# Editing an antibody Fv against a bacterial YCII-related protein

The target is a bacterial YCII-related domain-containing protein.

Target sequence: MFIISLNYIKAIGEIEAHIDAHNDFLNKYYADRKFLISGRKNPRTGGIIIAQNATIEEIKEIIKEDPFHQYEVAEYEITEFLPTKFNADLKTILQAL

Starting antibody, with each chain numbered sequentially: VH: EVQLVESGGGVVQPGRSLRLSCAASGFTFSSYNMHWVRQAPGRGLEWVAVISRRGRTTHYVDSVKGRFTISRDNSKNTLYLQMNSLRAEDTAVYFCASEEIGDDYSKLYWGQGTLVTVSS VL: DIQMTQSPSSLSASVGDRVTITCRASQSVSKWLNWYQQKPGKAPNLLIFAASKLESGVPSRFSGSGSGTEFTLTISSLQPEDFAAYYCLQGYKYPFTFGQGTRLEIK

This is the structural model for those sequences.
């Protein structure tokens, strides 16, 4: 699984200009079962995407499709982790390894 | 409750350097973009520079690029402006500002400023 | 860079008057425009953010409107404490840019 941390590098108005297209990008990868959850940081300095069902190389390619990447309004940090413990209610949602 | 206190202003000759400091309190400093804004005597406001929360990204107004460096030390809750090769047109009150960001807004909150005078 | 053109540069008015100050942006800034009031020797204070939202503690006689390239600050009934300088600020793109200011003076 991956934690993708987005940090805004331009003024917030430039992020807002691309947010509808960014949401369309998110919806594509929710439908493809690669994105599990996403949200804004508090304070609103960026976002978090939790991803699964992908390799690190696939995640790097997926990020390039993000309008926030294409218009250079955010920088990305990727952390991979192995989910060894989780709430039992999440077992069927998490892709089995 | 946000408090920003600028210091390091003074009178200097053209071509010399100054370093401004801004001490921050009343908020989680490392969670906010920080700005410098200046106002020449009897003149309007001019935005100078911004530094991102972690200090990885900076932006400057063209008139100061290559001469001014914005930096921050999040362990000391302090913002800095290193001003090199000062010119007479850099004479101004320099304000430190924090950027509060919400879901649908951005706001600047200001310190009281420090005066920099560049004069022979 | 986005240029902000503020008008008028100065304005004389009486207590109780309605005044209007405008800012025009050289390109769209959507709703990312703030209005500040500055009294002599003081830091600017926020009045209006997101083009039309009133900052906490600011009197309701202040209002903002507009989006895109045209923005207006209105003071519906001037009070003695309203005689100050006023600035718009676009926060859409770096560099952030101010209007040149409006000095509101007592008639």
């Amino acid at each position: 699984m991956f934690i993708i941390s987005l940090n805004y590098i331009k003024a917030i108005g430039e992020i807002e200009a691309h947010i509808d297209a960014h949401n369309d990008f998110l919806n594509k990868y929710y439908a493809d079962r690669k994105f599990l959850i996403s949200g804004r940081k508090n304070p609103r300095t960026g976002g978090i995407i939790i991803a699964q069902n992908a390799t690190i190389e696939e995640i790097k390619e997926i990020i390039k499709e993000d309008p926030f990447h294409q218009y250079e309004v955010a920088e990305y940090e990727i952390t991979e982790f192995l989910p060894t413990k989780f709430n039992a209610d999440l077992k069927t949602i998490l892709q089995a390894l | 409750e946000v408090q920003l206190v600028e210091s390091g202003g003074g009178v200097v000759q053209p071509g010399r350097s100054l370093r401004l400091s801004c001490a921050a309190s009343g908020f989680t400093f490392s969670s906010y973009n920080m700005h410098w804004v200046r106002q020449a005597p009897g003149r309007g406001l001019e935005w100078v520079a911004v530094i991102s929360r972690r200090g990885r990204t900076t932006h400057y107004v063209d008139s100061v690029k290559g001469r001014f460096t914005i930096s921050r030390d999040n362990s000391k809750n302090t913002l800095y402006l290193q001003m090199n090769s000062l010119r007479a047109e850099d004479t101004a009150v320099y304000f430190c500002a924090s950027e509060e960001i919400g879901d649908d807004y951005s706001k600047l909150y200001w310190g009281q400023g420090t005066l920099v005078t560049v004069s022979s | 860079d986005i240029q902000m053109t503020q008008s008028p540069s100065s304005l004389s008015a009486s207590v109780g008057d309605r005044v209007t100050i405008t800012c025009r942006a050289s390109q769209s800034v959507s709703k990312w425009l703030n209005w500040y009031q500055q009294k002599p020797g003081k830091a600017p204070n926020l009045l209006i953010f997101a083009a039309s939202k009133l900052e906490s503690g600011v009197p309701s006689r202040f209002s903002g409107s507009g989006s895109g390239t045209e923005f207006t600050l209105t003071i519906s009934s001037l009070q003695p404490e309203d005689f100050a300088a006023y600035y718009c600020l676009q926060g859409y793109k770096y560099p952030f840019t101010f209007g040149q200011g409006t000095r509101l003076e007592i008639k």

All structures and outcomes here come from computation, not from experiment.

Design 1. With phenylalanine in place of heavy-chain Asn33 and tyrosine in place of heavy-chain Thr57, affinity will probably stay put. Phe33 reaches target Ile9, and Tyr57 covers both Ile9 and Lys10, where threonine met only Ile9. Losses elsewhere, including the contact of heavy-chain Ile101 with target Arg44, may offset this. The starting antibody remains the parent sequence, the best so far and the base for further edits.

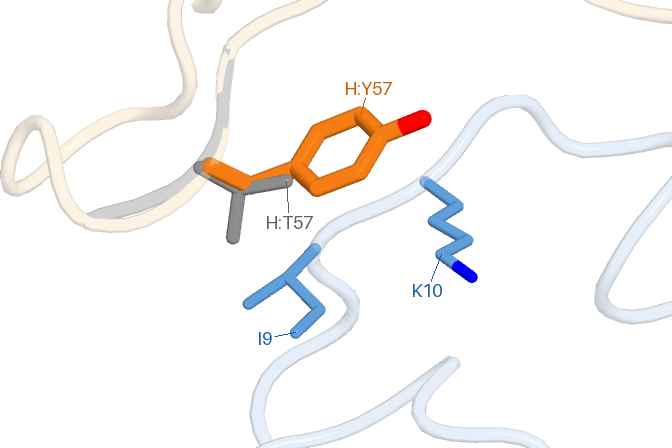
Tyrosine in place of heavy-chain Thr57 beside target Ile9 and Lys10, with the old side chain overlaid in gray, the new one orange and target residues blue. Here and below, any dashes link polar atoms that lie close in one sampled model; the description keeps to bonds found in a majority of the models.

Design 2. Binding with tyrosine in place of light-chain Trp32 and arginine in place of light-chain Tyr92 is predicted to be impaired. The original rings rest against target Ile12 and Gly13, respectively. Arginine may be a poor substitute for a flat ring over glycine, but the variant has no reliable placement on the target to confirm this. Neither edit is kept.

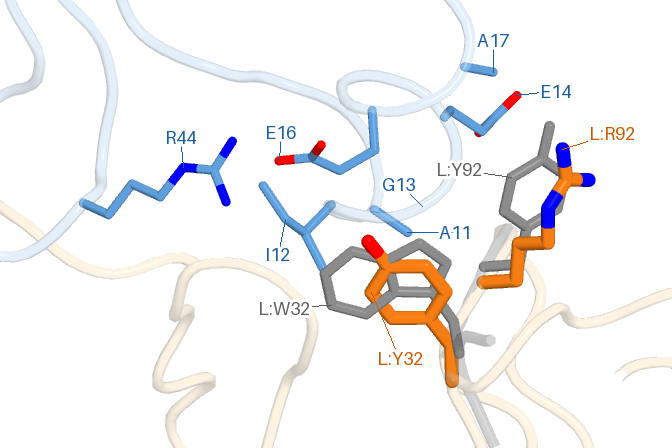
Light-chain Arg92 and Tyr32 near target Ile12, Gly13 and Arg44.

Design 3. This variant has histidine in place of heavy-chain Arg56, methionine in place of heavy-chain His59, tyrosine in place of heavy-chain Gly102 and methionine in place of light-chain Tyr94. Its affinity probably sinks below that of the parent sequence. It gives up the histidine that hydrogen-bonds to the target's Ile9 backbone and the ring lying against Lys10 and Ala11. Its own binding geometry is uncertain, and the edits are dropped.

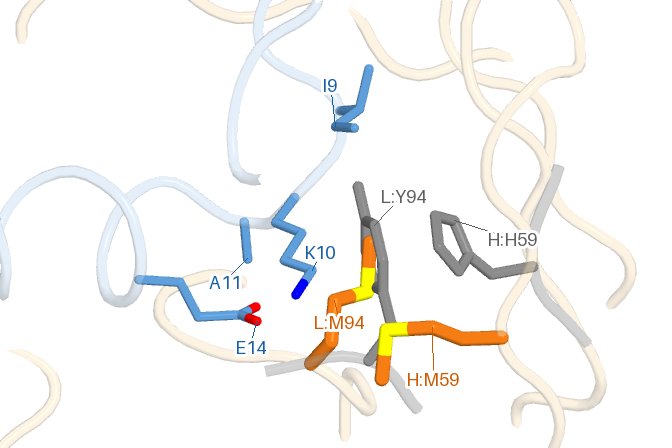
Light-chain Met94 and heavy-chain Met59 near target Ile9, Lys10 and Ala11.

Design 4. For isoleucine in place of light-chain Gly91 and histidine in place of light-chain Tyr92, the prediction is no real departure from the parent's affinity. Ile91 only grazes the target. His92 covers target Gly13 as tyrosine did and adds backbone hydrogen bonds with Gly13 and Glu14, while heavy-chain Arg53 loses its bond to target Thr45. A smaller ring seems tolerable here, but the parent sequence stands.

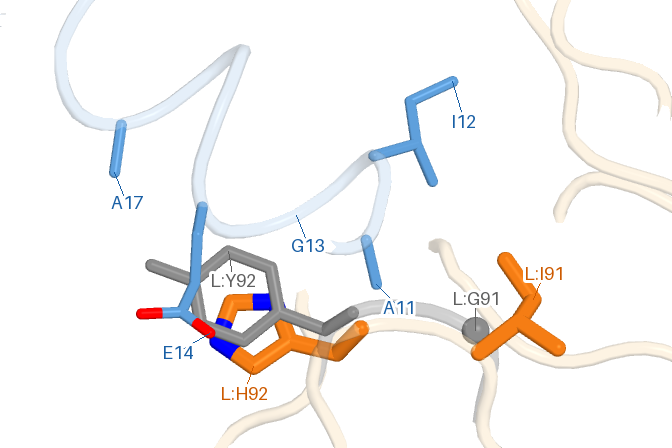
Light-chain His92 and Ile91 beside target Ile12, Gly13 and Glu14.

Design 5. If the heavy chain takes leucine in place of Arg53, glutamate in place of Asp104 and leucine in place of Ser106, and the light chain proline in place of Phe96, the antibody is expected to bind less strongly. Only Arg53 had substantial contacts, hydrogen-bonding to target Asn7 and Thr45, which a leucine side chain cannot do. That is a plausible cause, though no dependable complex emerges. All are discarded.

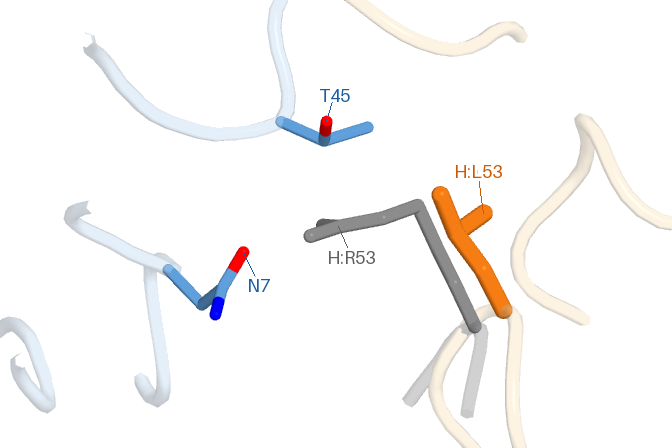
Leucine in place of heavy-chain Arg53, overlaid on the parent complex near target Asn7 and Thr45.

Design 6. With asparagine in place of heavy-chain Arg54 and leucine in place of light-chain Trp32, affinity will probably decrease. Neutral asparagine cannot reproduce the arginine's salt bridge with target Glu77, and leucine offers target Ile12 less surface than tryptophan. Either could matter, as the new arrangement is unresolved. The parent sequence is unchanged.

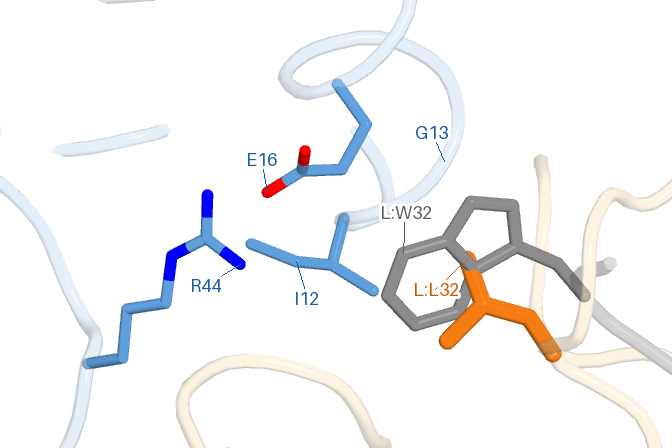
Leucine in place of light-chain Trp32 near target Ile12, Glu16 and Arg44.

Design 7. Binding with threonine in place of heavy-chain Arg56 and histidine in place of heavy-chain Ser106 is predicted to be preserved. Threonine hydrogen-bonds to target Glu75, which arginine only brushed, while position 106 makes no lasting contact either way. A new hydrogen bond need not bring a net gain, perhaps because it replaces bonds to water. The edits are not carried forward.

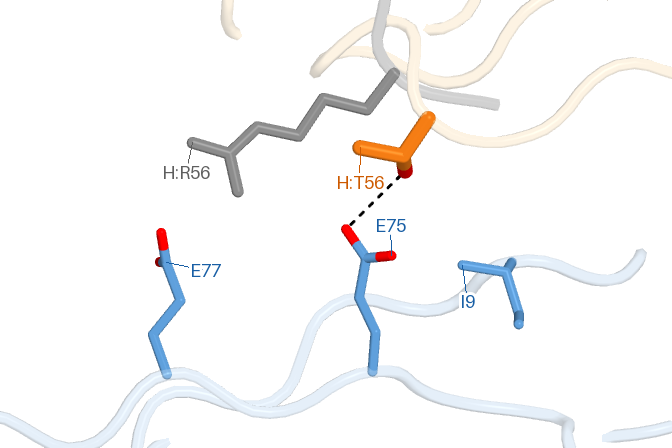
Threonine in place of heavy-chain Arg56 near target Ile9, Glu75 and Glu77.

Design 8. This variant has phenylalanine in place of heavy-chain Asn33 and, on the light chain, isoleucine in place of Gly91, leucine in place of Lys93 and phenylalanine in place of Tyr94. Its affinity probably rises above the parent's. Phe33 lies against target Tyr8, Ile9 and Lys10, where asparagine had no stable contact. Leu93 extends lysine's contact with Glu14 to Gly13, Phe94 retains Lys10 and Ala11, and Ile91 stays marginal. More nonpolar cover over this stretch may explain the gain, though no edit can be credited alone. This becomes the parent sequence.

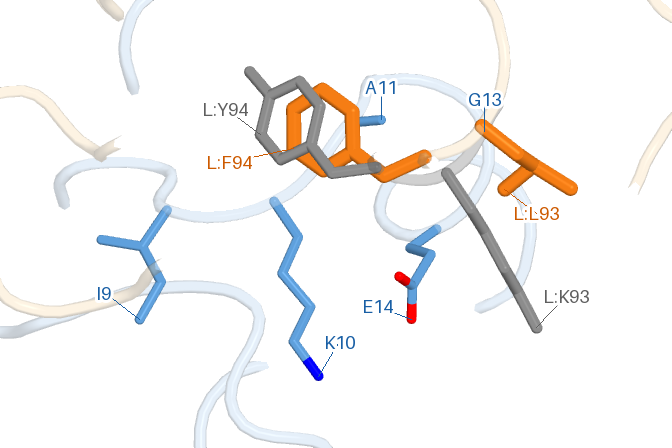
Light-chain Leu93 and Phe94 beside target Lys10, Ala11, Gly13 and Glu14.

Design 9. For arginine in place of light-chain Trp32 and tryptophan in place of light-chain Phe96, the prediction is a steep decline in affinity. Arginine would put a charge against the nonpolar target Ile12 and near the like-charged Arg44. Phe96 scarcely reached target Ala11, and a larger ring might crowd its neighbours. Both explanations are tentative without a trustworthy model of the complex. Neither edit is kept.

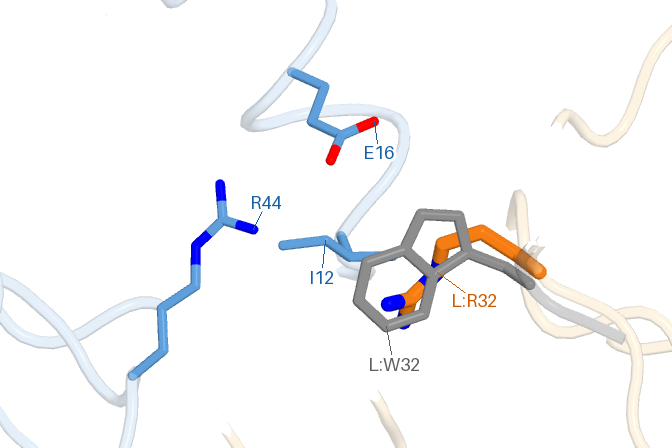
Arginine in place of light-chain Trp32, overlaid on the parent complex near target Ile12, Glu16 and Arg44.

Design 10. If the heavy chain takes tyrosine in place of Ser52 and leucine in place of Gly102, and the light chain valine in place of Tyr92 and leucine in place of Phe96, the antibody is expected to bind much less strongly. Little Ser52 already sits against target Ile9, so tyrosine may not fit, and valine removes the ring over target Gly13. The variant cannot be placed with confidence and is set aside.

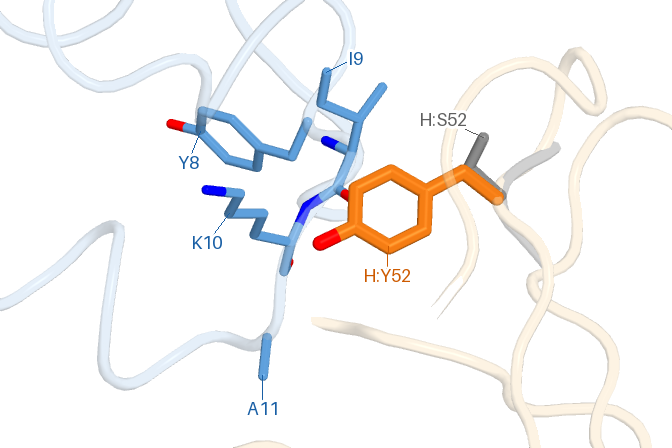
Tyrosine in place of heavy-chain Ser52, overlaid on the parent complex near target Tyr8, Ile9 and Lys10.

Design 11. With tyrosine in place of heavy-chain Thr57 and leucine in place of light-chain Ile91, affinity will probably increase. Tyr57 trades a hydrogen bond to the target's Ile9 backbone for packing across Ile9 and Lys10. Leu91 still only skims target Ile12, but neighbouring Tyr92 now contacts Ile12 and hydrogen-bonds to Glu16. Tyr57 brought no net gain in design 1, so its surroundings or the accompanying edit may matter. Both edits join the parent sequence.

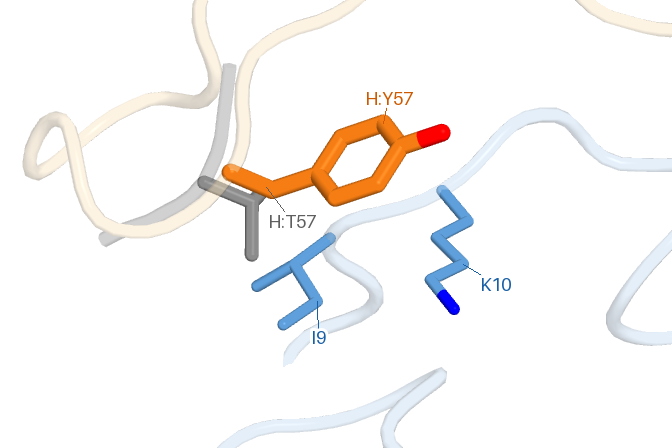
Tyrosine in place of heavy-chain Thr57 beside target Ile9 and Lys10.

Design 12. Binding with tyrosine in place of heavy-chain Arg54 and arginine in place of heavy-chain Tyr57 is predicted to be severely impaired. The first edit removes a salt bridge, made in this parent with target Glu75. The second swaps the ring on target Ile9 and Lys10 for a positive charge that Lys10 might repel. No convincing complex is found, and the parent sequence stays.

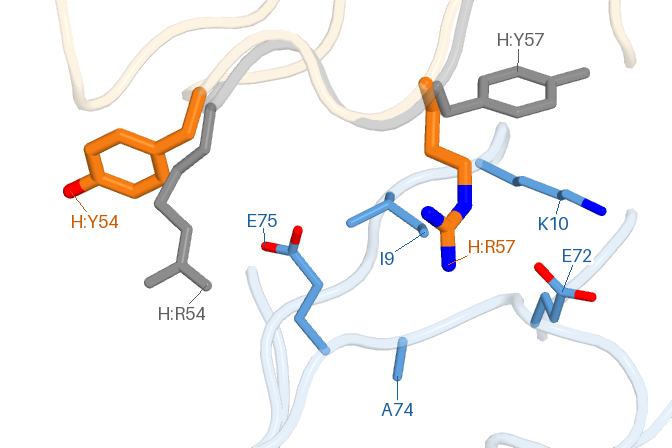
Heavy-chain Arg57 and Tyr54, overlaid on the parent complex near target Ile9, Lys10 and Glu75.

Design 13. With tryptophan in place of light-chain Tyr92 and leucine in place of light-chain Phe94, the variant's affinity probably falls far below the parent's. Tyr92 covered target Ile12 and Gly13 and hydrogen-bonded to Glu16, while Phe94 lay against Lys10 and Ala11. Leucine may cover that latter patch less well than a ring, but the uncertain geometry leaves the two edits inseparable. Both are dropped.

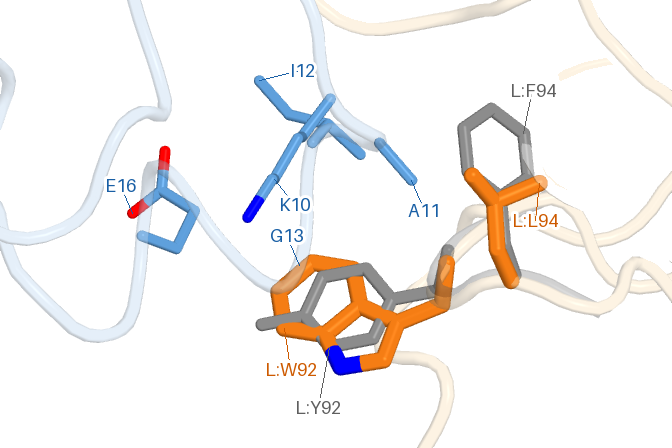
Light-chain Trp92 and Leu94 near target Lys10, Ala11, Ile12 and Gly13.

Design 14. For asparagine in place of heavy-chain Ser106 and tyrosine in place of light-chain Trp32, the prediction is improved affinity. Tyr32 keeps tryptophan's packing on target Ile12 and adds a hydrogen bond to Arg44, a combination that suits a ring bearing a hydroxyl. Asn106 has no persistent target contact, although it could act indirectly. Both are carried forward, and the decline in design 2 now looks more likely to stem from its Arg92.

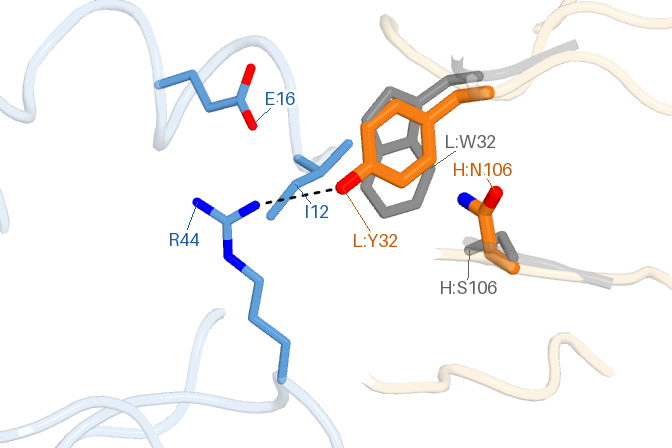
Light-chain Tyr32 and heavy-chain Asn106, shown with target Ile12, Glu16 and Arg44.

Design 15. If the heavy chain takes serine in place of Arg54 and leucine in place of Asp103, the antibody is expected to bind far less strongly. Arg54 was paired with target Glu77 and Asp103 with target Arg40, and neither neutral replacement can form a salt bridge. Lost charge pairing is the likely cause, though the variant's position on the target is unsettled. The parent sequence is retained.

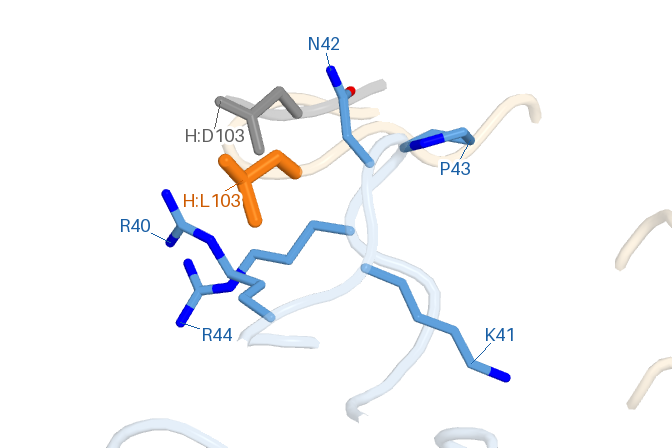
Leucine in place of heavy-chain Asp103, overlaid on the parent complex near target Arg40 and Arg44.

Design 16. With arginine in place of heavy-chain Gly102 and histidine in place of light-chain Phe94, affinity will probably decrease. Arg102 meets target Pro43 instead of making glycine's backbone bond with Arg44, and brings positive charge to an already basic region. The smaller, more polar His94 keeps target Ala11 but loses Lys10. Light-chain Tyr92 also lets go of Ile12 and its bond to Glu16, which Tyr32 takes up. Neither edit is kept.

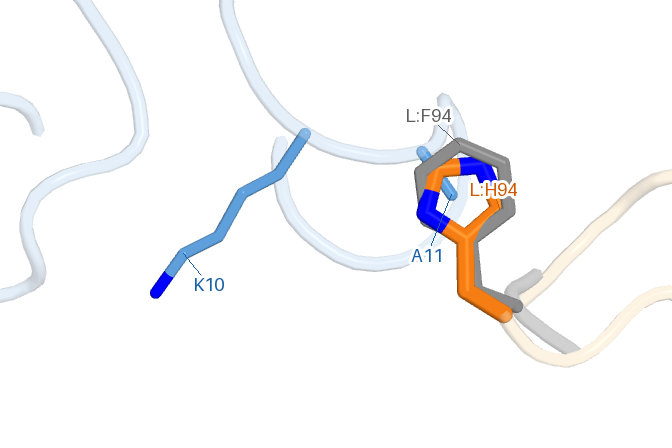
Histidine in place of light-chain Phe94 near target Lys10 and Ala11.

Design 17. Binding with threonine in place of heavy-chain Tyr57 and lysine in place of light-chain Leu93, both starting residues, is predicted to be impaired. Thr57 regains its bond to the target's Ile9 backbone but no longer covers Lys10. Lys93 touches target Gly13 and loses Glu14, despite their opposite charges. Packing appears to matter more than polar opportunities for this pair, and the parent sequence keeps Tyr57 and Leu93.

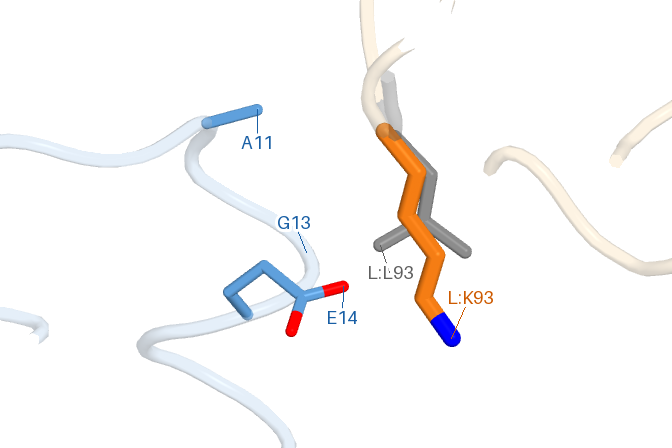
Lysine in place of light-chain Leu93 near target Ala11, Gly13 and Glu14.

Design 18. With glutamate in place of heavy-chain Gly102 and tryptophan in place of light-chain Tyr92, the variant's affinity probably rises above the parent's. Trp92 loses tyrosine's hydrogen bond to target Glu16 but still covers Ile12, Gly13 and Glu16 and keeps the backbone bond with Gly13. Glu102 makes no stable contact, so any benefit from it is unexplained by direct interactions. Nearby, heavy-chain Ile101 gains packing on target Pro43 and Arg44, and Asp103 takes over the backbone bond with Arg44. Both edits are kept, which casts suspicion on Leu94 in design 13.

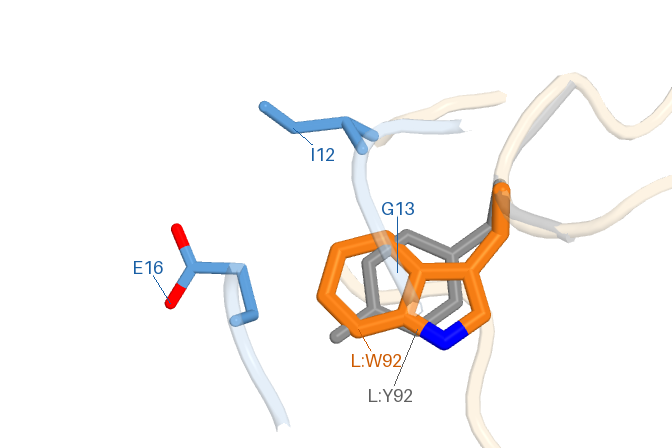
Tryptophan in place of light-chain Tyr92 beside target Ile12, Gly13 and Glu16.

Design 18 is the best overall, with a confidently modelled interface and predicted binding far stronger than at the start. It carries heavy-chain Phe33, Tyr57, Glu102 and Asn106, and light-chain Tyr32, Leu91, Trp92, Leu93 and Phe94.

Final sequence: VH: EVQLVESGGGVVQPGRSLRLSCAASGFTFSSYFMHWVRQAPGRGLEWVAVISRRGRYTHYVDSVKGRFTISRDNSKNTLYLQMNSLRAEDTAVYFCASEEIEDDYNKLYWGQGTLVTVSS VL: DIQMTQSPSSLSASVGDRVTITCRASQSVSKYLNWYQQKPGKAPNLLIFAASKLESGVPSRFSGSGSGTEFTLTISSLQPEDFAAYYCLQLWLFPFTFGQGTRLEIK

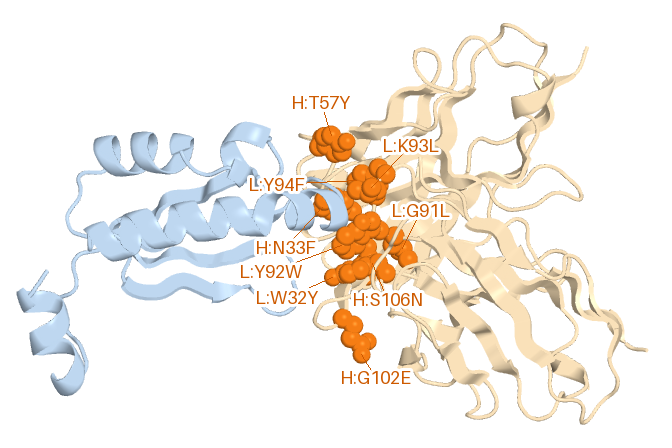
The whole final complex, with the target pale blue, the antibody pale orange and side chains that differ from the start as orange spheres.

The predictions favor aromatic and nonpolar cover along the target from Ile9 to Glu16. Heavy-chain Phe33 and Tyr57 flank Ile9 alongside the small Ser52. On the light chain, they favor phenylalanine at 94 against target Lys10 and Ala11, leucine at 93 against Gly13 and Glu14, a large ring at 92 over Ile12 and Gly13, and tyrosine at 32 to reach both Ile12 and Arg44.

Around this patch, they favor complementary polar groups on the heavy chain: Arg53 bonding to the target's Tyr8 backbone, Arg54 paired with Glu75 or Glu77, and an aspartate facing Arg40, a role that passes from Asp103 to Asp104 in the final model. Ile101 adds packing on target Pro43 and Arg44.

They disfavor removing those charges, putting bulk at heavy-chain 52, replacing the rings at light-chain 32, 92 or 94 with non-aromatic side chains, and introducing arginine at light-chain 32 or 92 or heavy-chain 57 or 102. Every design combines several edits, so each of these preferences remains an inference.